Edits to an antibody Fv against a Flavobacterium RelE/ParE family toxin

The target is a type II toxin-antitoxin system RelE/ParE family toxin from an unclassified Flavobacterium.

Target sequence: MIADKVAETIFNSTEILKTQPEIFKLDTQKVNNDGSFRIYYVYDYSISYRITDNSIQILRVRHNARKSKKLPWKT

Starting Fv, numbered sequentially along each chain: VH: EVQLQQSGGELAKPGASVKMSCKSSGYTSTYETIHWAKQAAGAGLEWIGYINPQSGRTAYNAAFKGKATLAADKSSSTAYMAAAALTSEDSAVYYCARLDDDGLLYWGQGTTLTVSS VL: DVLMTQAPLTLPVSLGDQASISCRSSQASKNPVLRQLIEWYLQKPGQSPALLIYKVSNRASGVPDRFSGSGSGTDFTLKISRVEAEDLGVYYCFQLMQLPNTFGGGTKLEIK

All structures and outcomes described here come from computational prediction, and none reflects a measured affinity.

In the first variant, heavy I34M is predicted to leave the binder no more or less sticky than the starting design, which serves as the reference. Neither isoleucine nor methionine keeps a steady contact with the target from this CDR-H1 position, so the exchange of hydrophobic side chains presumably goes unnoticed at the interface. The edit is not kept.

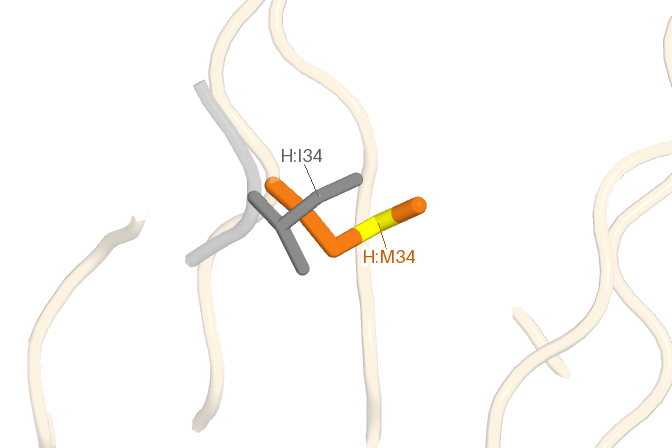
Heavy I34M, with no target residue near enough to draw; close-ups show the old side chain in gray, the new one in orange and target residues in blue. Each close-up shows one of several predicted models, with close polar atoms joined by dashes; the description keeps to bonds found in a majority of the models.

Heavy Y50N + R57K, both in CDR-H2, is predicted to disfavor binding. In the reference, heavy Y50 hydrogen-bonds to the backbone of target T19, while heavy R57 lies against target P21 and forms a salt bridge with target E22. Asparagine has less reach than tyrosine, and lysine keeps the charge of arginine without its flat guanidinium group. The variant cannot be placed reliably on the target, and either edit could be responsible. Both are dropped.

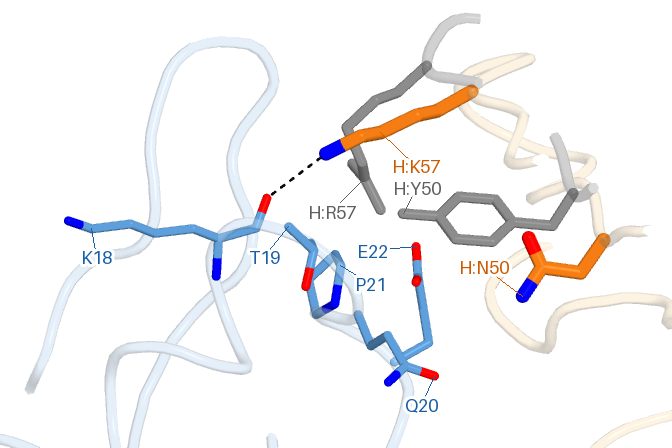
Heavy Y50N + R57K beside target residues K18 to E22.

With heavy I34M + light L99S, the binder is expected to underperform the reference. Light L99, in CDR-L3, rests against target T19 and Q20, where a helix gives way to a loop. The model finds no dependable binding arrangement for the variant. Since heavy I34M is neutral alone, the likelier cause is the small, polar serine, which cannot cover the surface that leucine does. The reference stands.

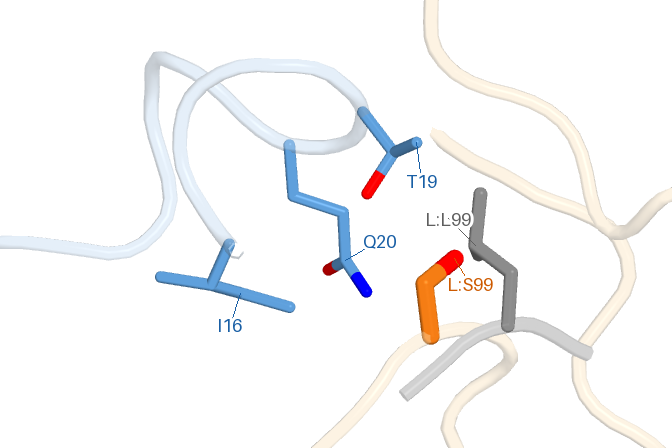
Light L99S with target I16, T19 and Q20.

Given heavy Y31D + L99S, the binder is predicted to bind worse. Heavy Y31, in CDR-H1, lies across target D34, G35, S36 and I51, and heavy L99, in CDR-H3, touches target E22. The edits remove nonpolar bulk at both sites and may bring a negative charge near target D34. The variant's placement is too uncertain to separate these effects, and neither edit is retained.

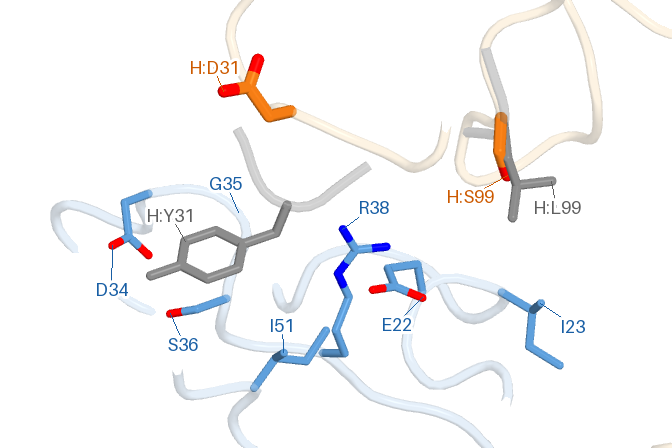
Heavy Y31D + L99S laid onto the reference pose, with target E22, I23, D34, G35, S36, R38 and I51.

Heavy S29T leaves the predicted stickiness about the same. The CDR-H1 serine only grazes target D34 and G35. Threonine, larger by a methyl group, settles against G35, and neighboring heavy T30 gains a backbone-to-backbone hydrogen bond with target D34. These added contacts bring no evident advantage, and the reference is unchanged.

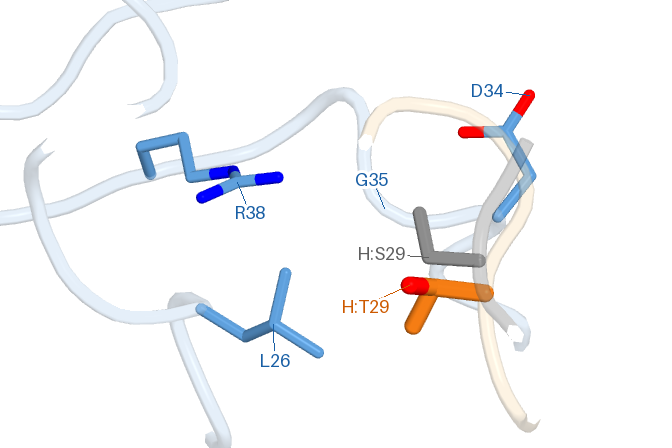
Heavy S29T near target L26, D34, G35 and R38.

Light L34I, in CDR-L1, is predicted to favor binding strongly. Leucine at this position contacts target I16, whereas isoleucine contacts both I16 and S13, about a turn apart on the same helix. The side chains are equal in size and similarly hydrophobic, which points to shape as the explanation. Isoleucine branches closer to the backbone and appears to fit this helical face more snugly. The variant becomes the reference.

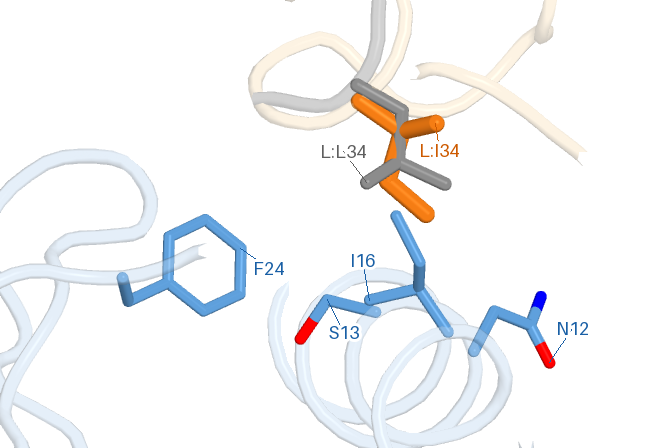
Light L34I with target N12, S13, I16 and F24.

When heavy Y31F + light L99S is included, the binder is expected to fall far below the new reference. The whole pose shifts. Like the reference tyrosine, heavy F31 contacts target D34 and G35 and hydrogen-bonds through its backbone to target R38, but it exchanges S36 and I51 for L26. Light S99 hydrogen-bonds to target Q20 in place of the leucine's packing against T19 and Q20.

In the shifted pose, heavy E32 gains packing and a hydrogen bond at target L26, and heavy W47 meets target Q20. However, heavy Y50 loses its bond to target T19, heavy R57 leaves target P21, and heavy L99 leaves target E22. The new contacts seem a poor exchange for this hold on the T19 to E22 stretch, and the pair is discarded.

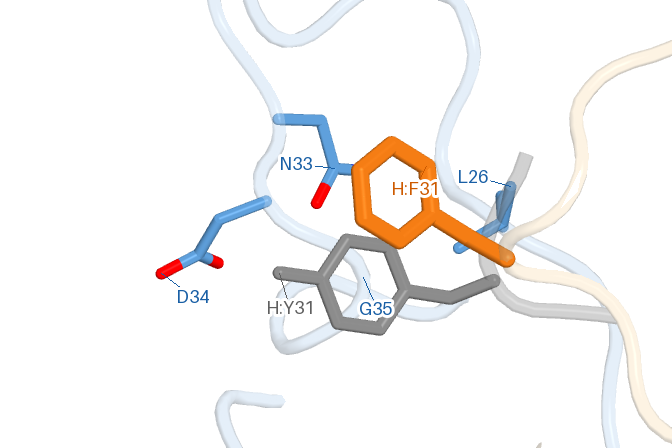
Heavy Y31F, with the old binder laid onto the new pose, near target L26, N33, D34 and G35.

Heavy R57K on its own is predicted to bind worse. Arginine both covers target P21 and pairs with target E22, but lysine holds no steady target contact. Heavy L99 also loses target E22, and heavy D101 loses a hydrogen bond to the backbone of target L26. Positive charge alone thus appears insufficient, probably because the longer arginine offers a flat face to the proline while reaching the carboxylate. Arginine stays.

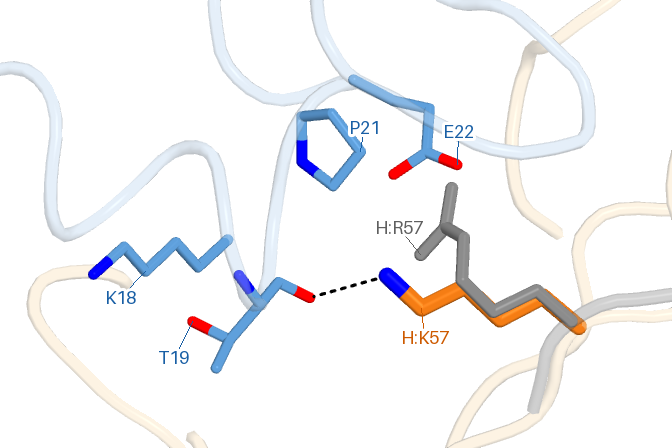
Heavy R57K beside target K18, T19, P21 and E22.

Heavy T33W renders the binder far less sticky in the prediction. The small CDR-H1 threonine sits against target E22, which also engages heavy N52 and R57. With tryptophan, no trustworthy arrangement of the complex emerges. A plausible reading is that the indole ring is too large for this closely surrounded site, and the edit is set aside.

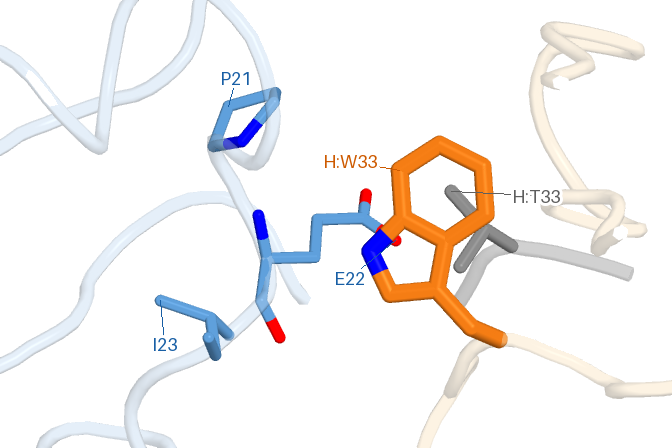
Heavy T33W next to target P21, E22 and I23.

Light L37M, in CDR-L1, is computed to disfavor binding. Both leucine and methionine lie against target I23, so the contacts do not explain the decline. The branched leucine may simply fit better than the more flexible methionine, and it remains in the reference.

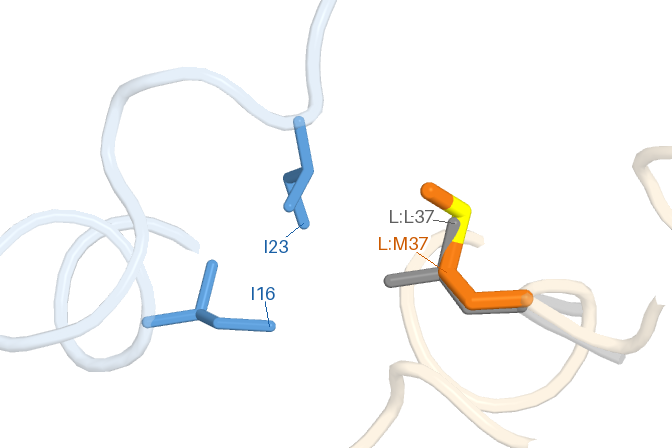
Light L37M with target I16 and I23.

With heavy Y31F alone, the binder is expected to track the reference closely. Phenylalanine keeps the tyrosine's contacts with target D34, G35, S36 and I51, although the backbone bond to target R38 disappears, as does the bond from heavy D101 to target L26. The hydroxyl therefore seems dispensable, which implicates light L99S in the large decline of the earlier pair. The edit is not carried forward.

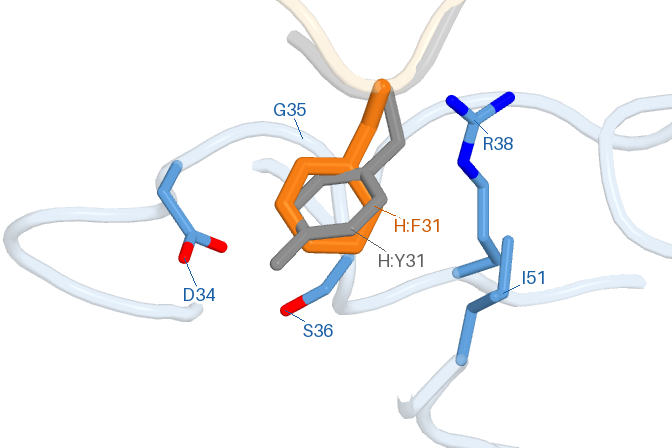
Heavy Y31F among target D34, G35, S36, R38 and I51.

If the binder is given heavy R57A, it is predicted to bind far worse. Alanine can neither cover target P21 nor form a salt bridge with target E22, and the complex is no longer modelled with confidence. The loss exceeds that seen with lysine, as might be expected when both length and charge are removed. The reference is retained.

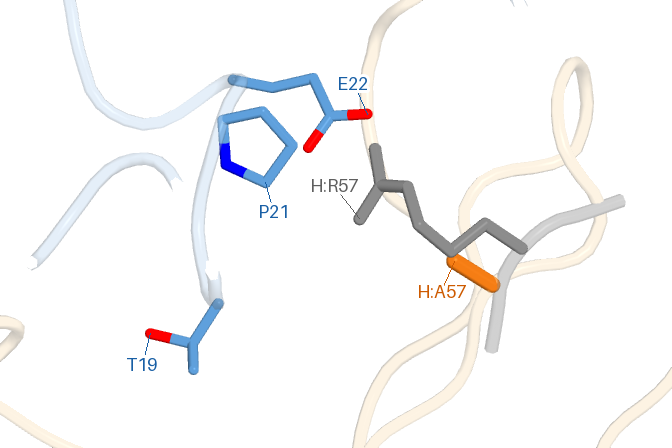
Heavy R57A with target T19, P21 and E22.

Heavy Y31Q + light L99S makes the binder much less sticky by prediction. The edits replace the ring that lies over target D34 to S36 and the leucine that meets target T19 and Q20, and the variant has no reliable placement. Light L99S has accompanied a decline alongside other edits, so the result says little about glutamine itself. Neither edit is kept.

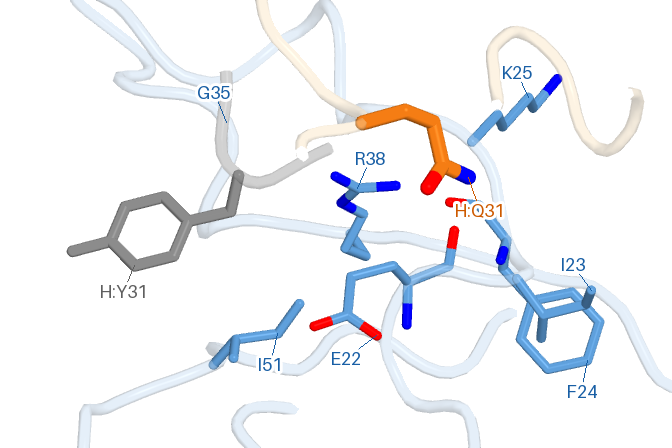
Heavy Y31Q laid onto the reference pose, with target E22 to K25, G35, R38 and I51.

Heavy Y31F + R57N is predicted to disfavor binding strongly. Heavy F31 keeps target D34, G35 and the backbone bond to R38, but lets go of S36 and I51. Heavy N57 hydrogen-bonds to target E22, without the salt bridge or the contact with P21, and heavy L99 loses E22. Because Y31F is neutral alone, R57N is the likelier cause: a short, uncharged amide seems unable to stand in for arginine. The reference stays as it is.

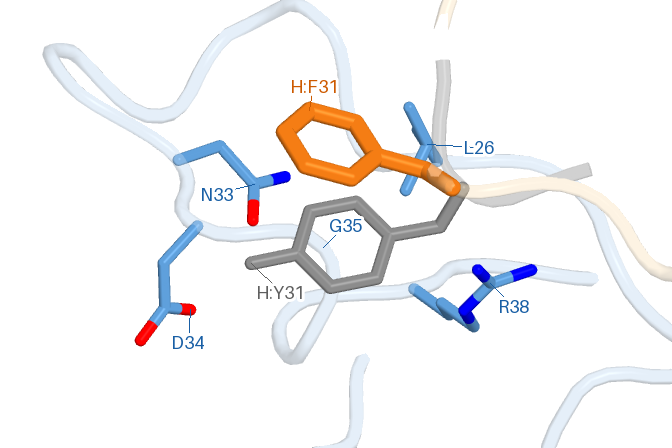
Heavy Y31F, with the old binder laid onto the new pose, beside target L26, N33, D34, G35 and R38.

With heavy S29R + Y31T, the binder is expected to outbind the reference. Where serine only brushes target D34 and G35, heavy R29 reaches target L26. Heavy T31 keeps G35 and the backbone bond to R38 while giving up the tyrosine's other contacts. Heavy L99 loses target E22, and heavy D101 loses its bond to target L26. The new packing against leucine may outweigh these losses, but neither edit is tested alone, so the credit belongs to the pair. An aromatic ring at heavy 31 is apparently not required. This variant becomes the reference.

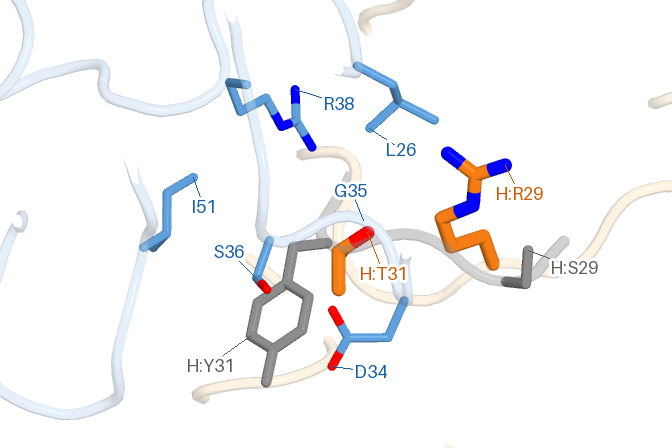
Heavy S29R + Y31T with target L26, D34, G35, S36, R38 and I51.

Given heavy E32R, the binder is predicted to bind better. The CDR-H1 glutamate forms a salt bridge with target R38, whereas arginine places a like charge near R38 and lies against target L26. Heavy T30 also gains contact with L26, heavy T31 forms a backbone-to-backbone hydrogen bond with target D34, and heavy D101 recovers its bond to the L26 backbone. Heavy R29 releases L26, and heavy T31 releases G35. Charge pairing alone would suggest a loss, so the gain probably comes from packing and backbone bonds that more than repay the salt bridge. The edit is carried forward.

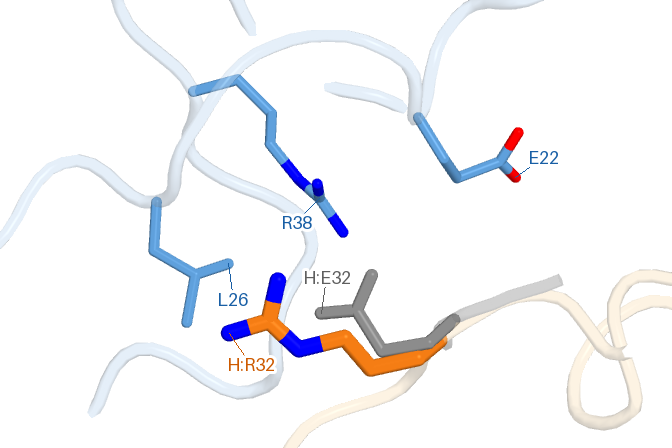
Heavy E32R with target E22, L26 and R38.

The best design overall combines light L34I with heavy S29R + Y31T + E32R. It is predicted to bind far better than the starting Fv, and its interface is modelled with confidence.

Final sequence: VH: EVQLQQSGGELAKPGASVKMSCKSSGYTRTTRTIHWAKQAAGAGLEWIGYINPQSGRTAYNAAFKGKATLAADKSSSTAYMAAAALTSEDSAVYYCARLDDDGLLYWGQGTTLTVSS VL: DVLMTQAPLTLPVSLGDQASISCRSSQASKNPVIRQLIEWYLQKPGQSPALLIYKVSNRASGVPDRFSGSGSGTDFTLKISRVEAEDLGVYYCFQLMQLPNTFGGGTKLEIK

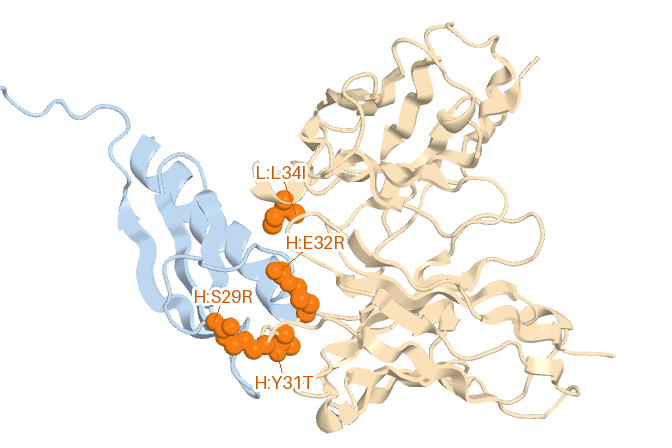
The final complex, with the target in pale blue, the binder in pale orange and the side chains that differ from the start as orange spheres.

Against this target, the predictions favor a binder that holds the T9 to T19 helix and the loop after it. The light chain does best with branched hydrophobic side chains: isoleucine at 34 against target S13 and I16, leucine at 37 against I23, and leucine at 99 against T19 and Q20. The heavy chain needs arginine at 57 to span target P21 and E22, and the small threonine at 33 suits the space beside E22. Hydrogen bonds from heavy Y50 to target T19, heavy N52 to target E22, and light L96 and N101 to target Q20 persist in the final model, though none is tested in isolation.

Heavy 29 to 32 offers more freedom. There the predictions favor arginine at 29 together with threonine at 31, and arginine at 32, a combination that packs against target L26 and makes backbone hydrogen bonds to D34 and R38. They disfavor lysine, asparagine or alanine at heavy 57, the bulk of tryptophan at heavy 33, methionine at light 37 and, judging from paired edits, serine at light 99.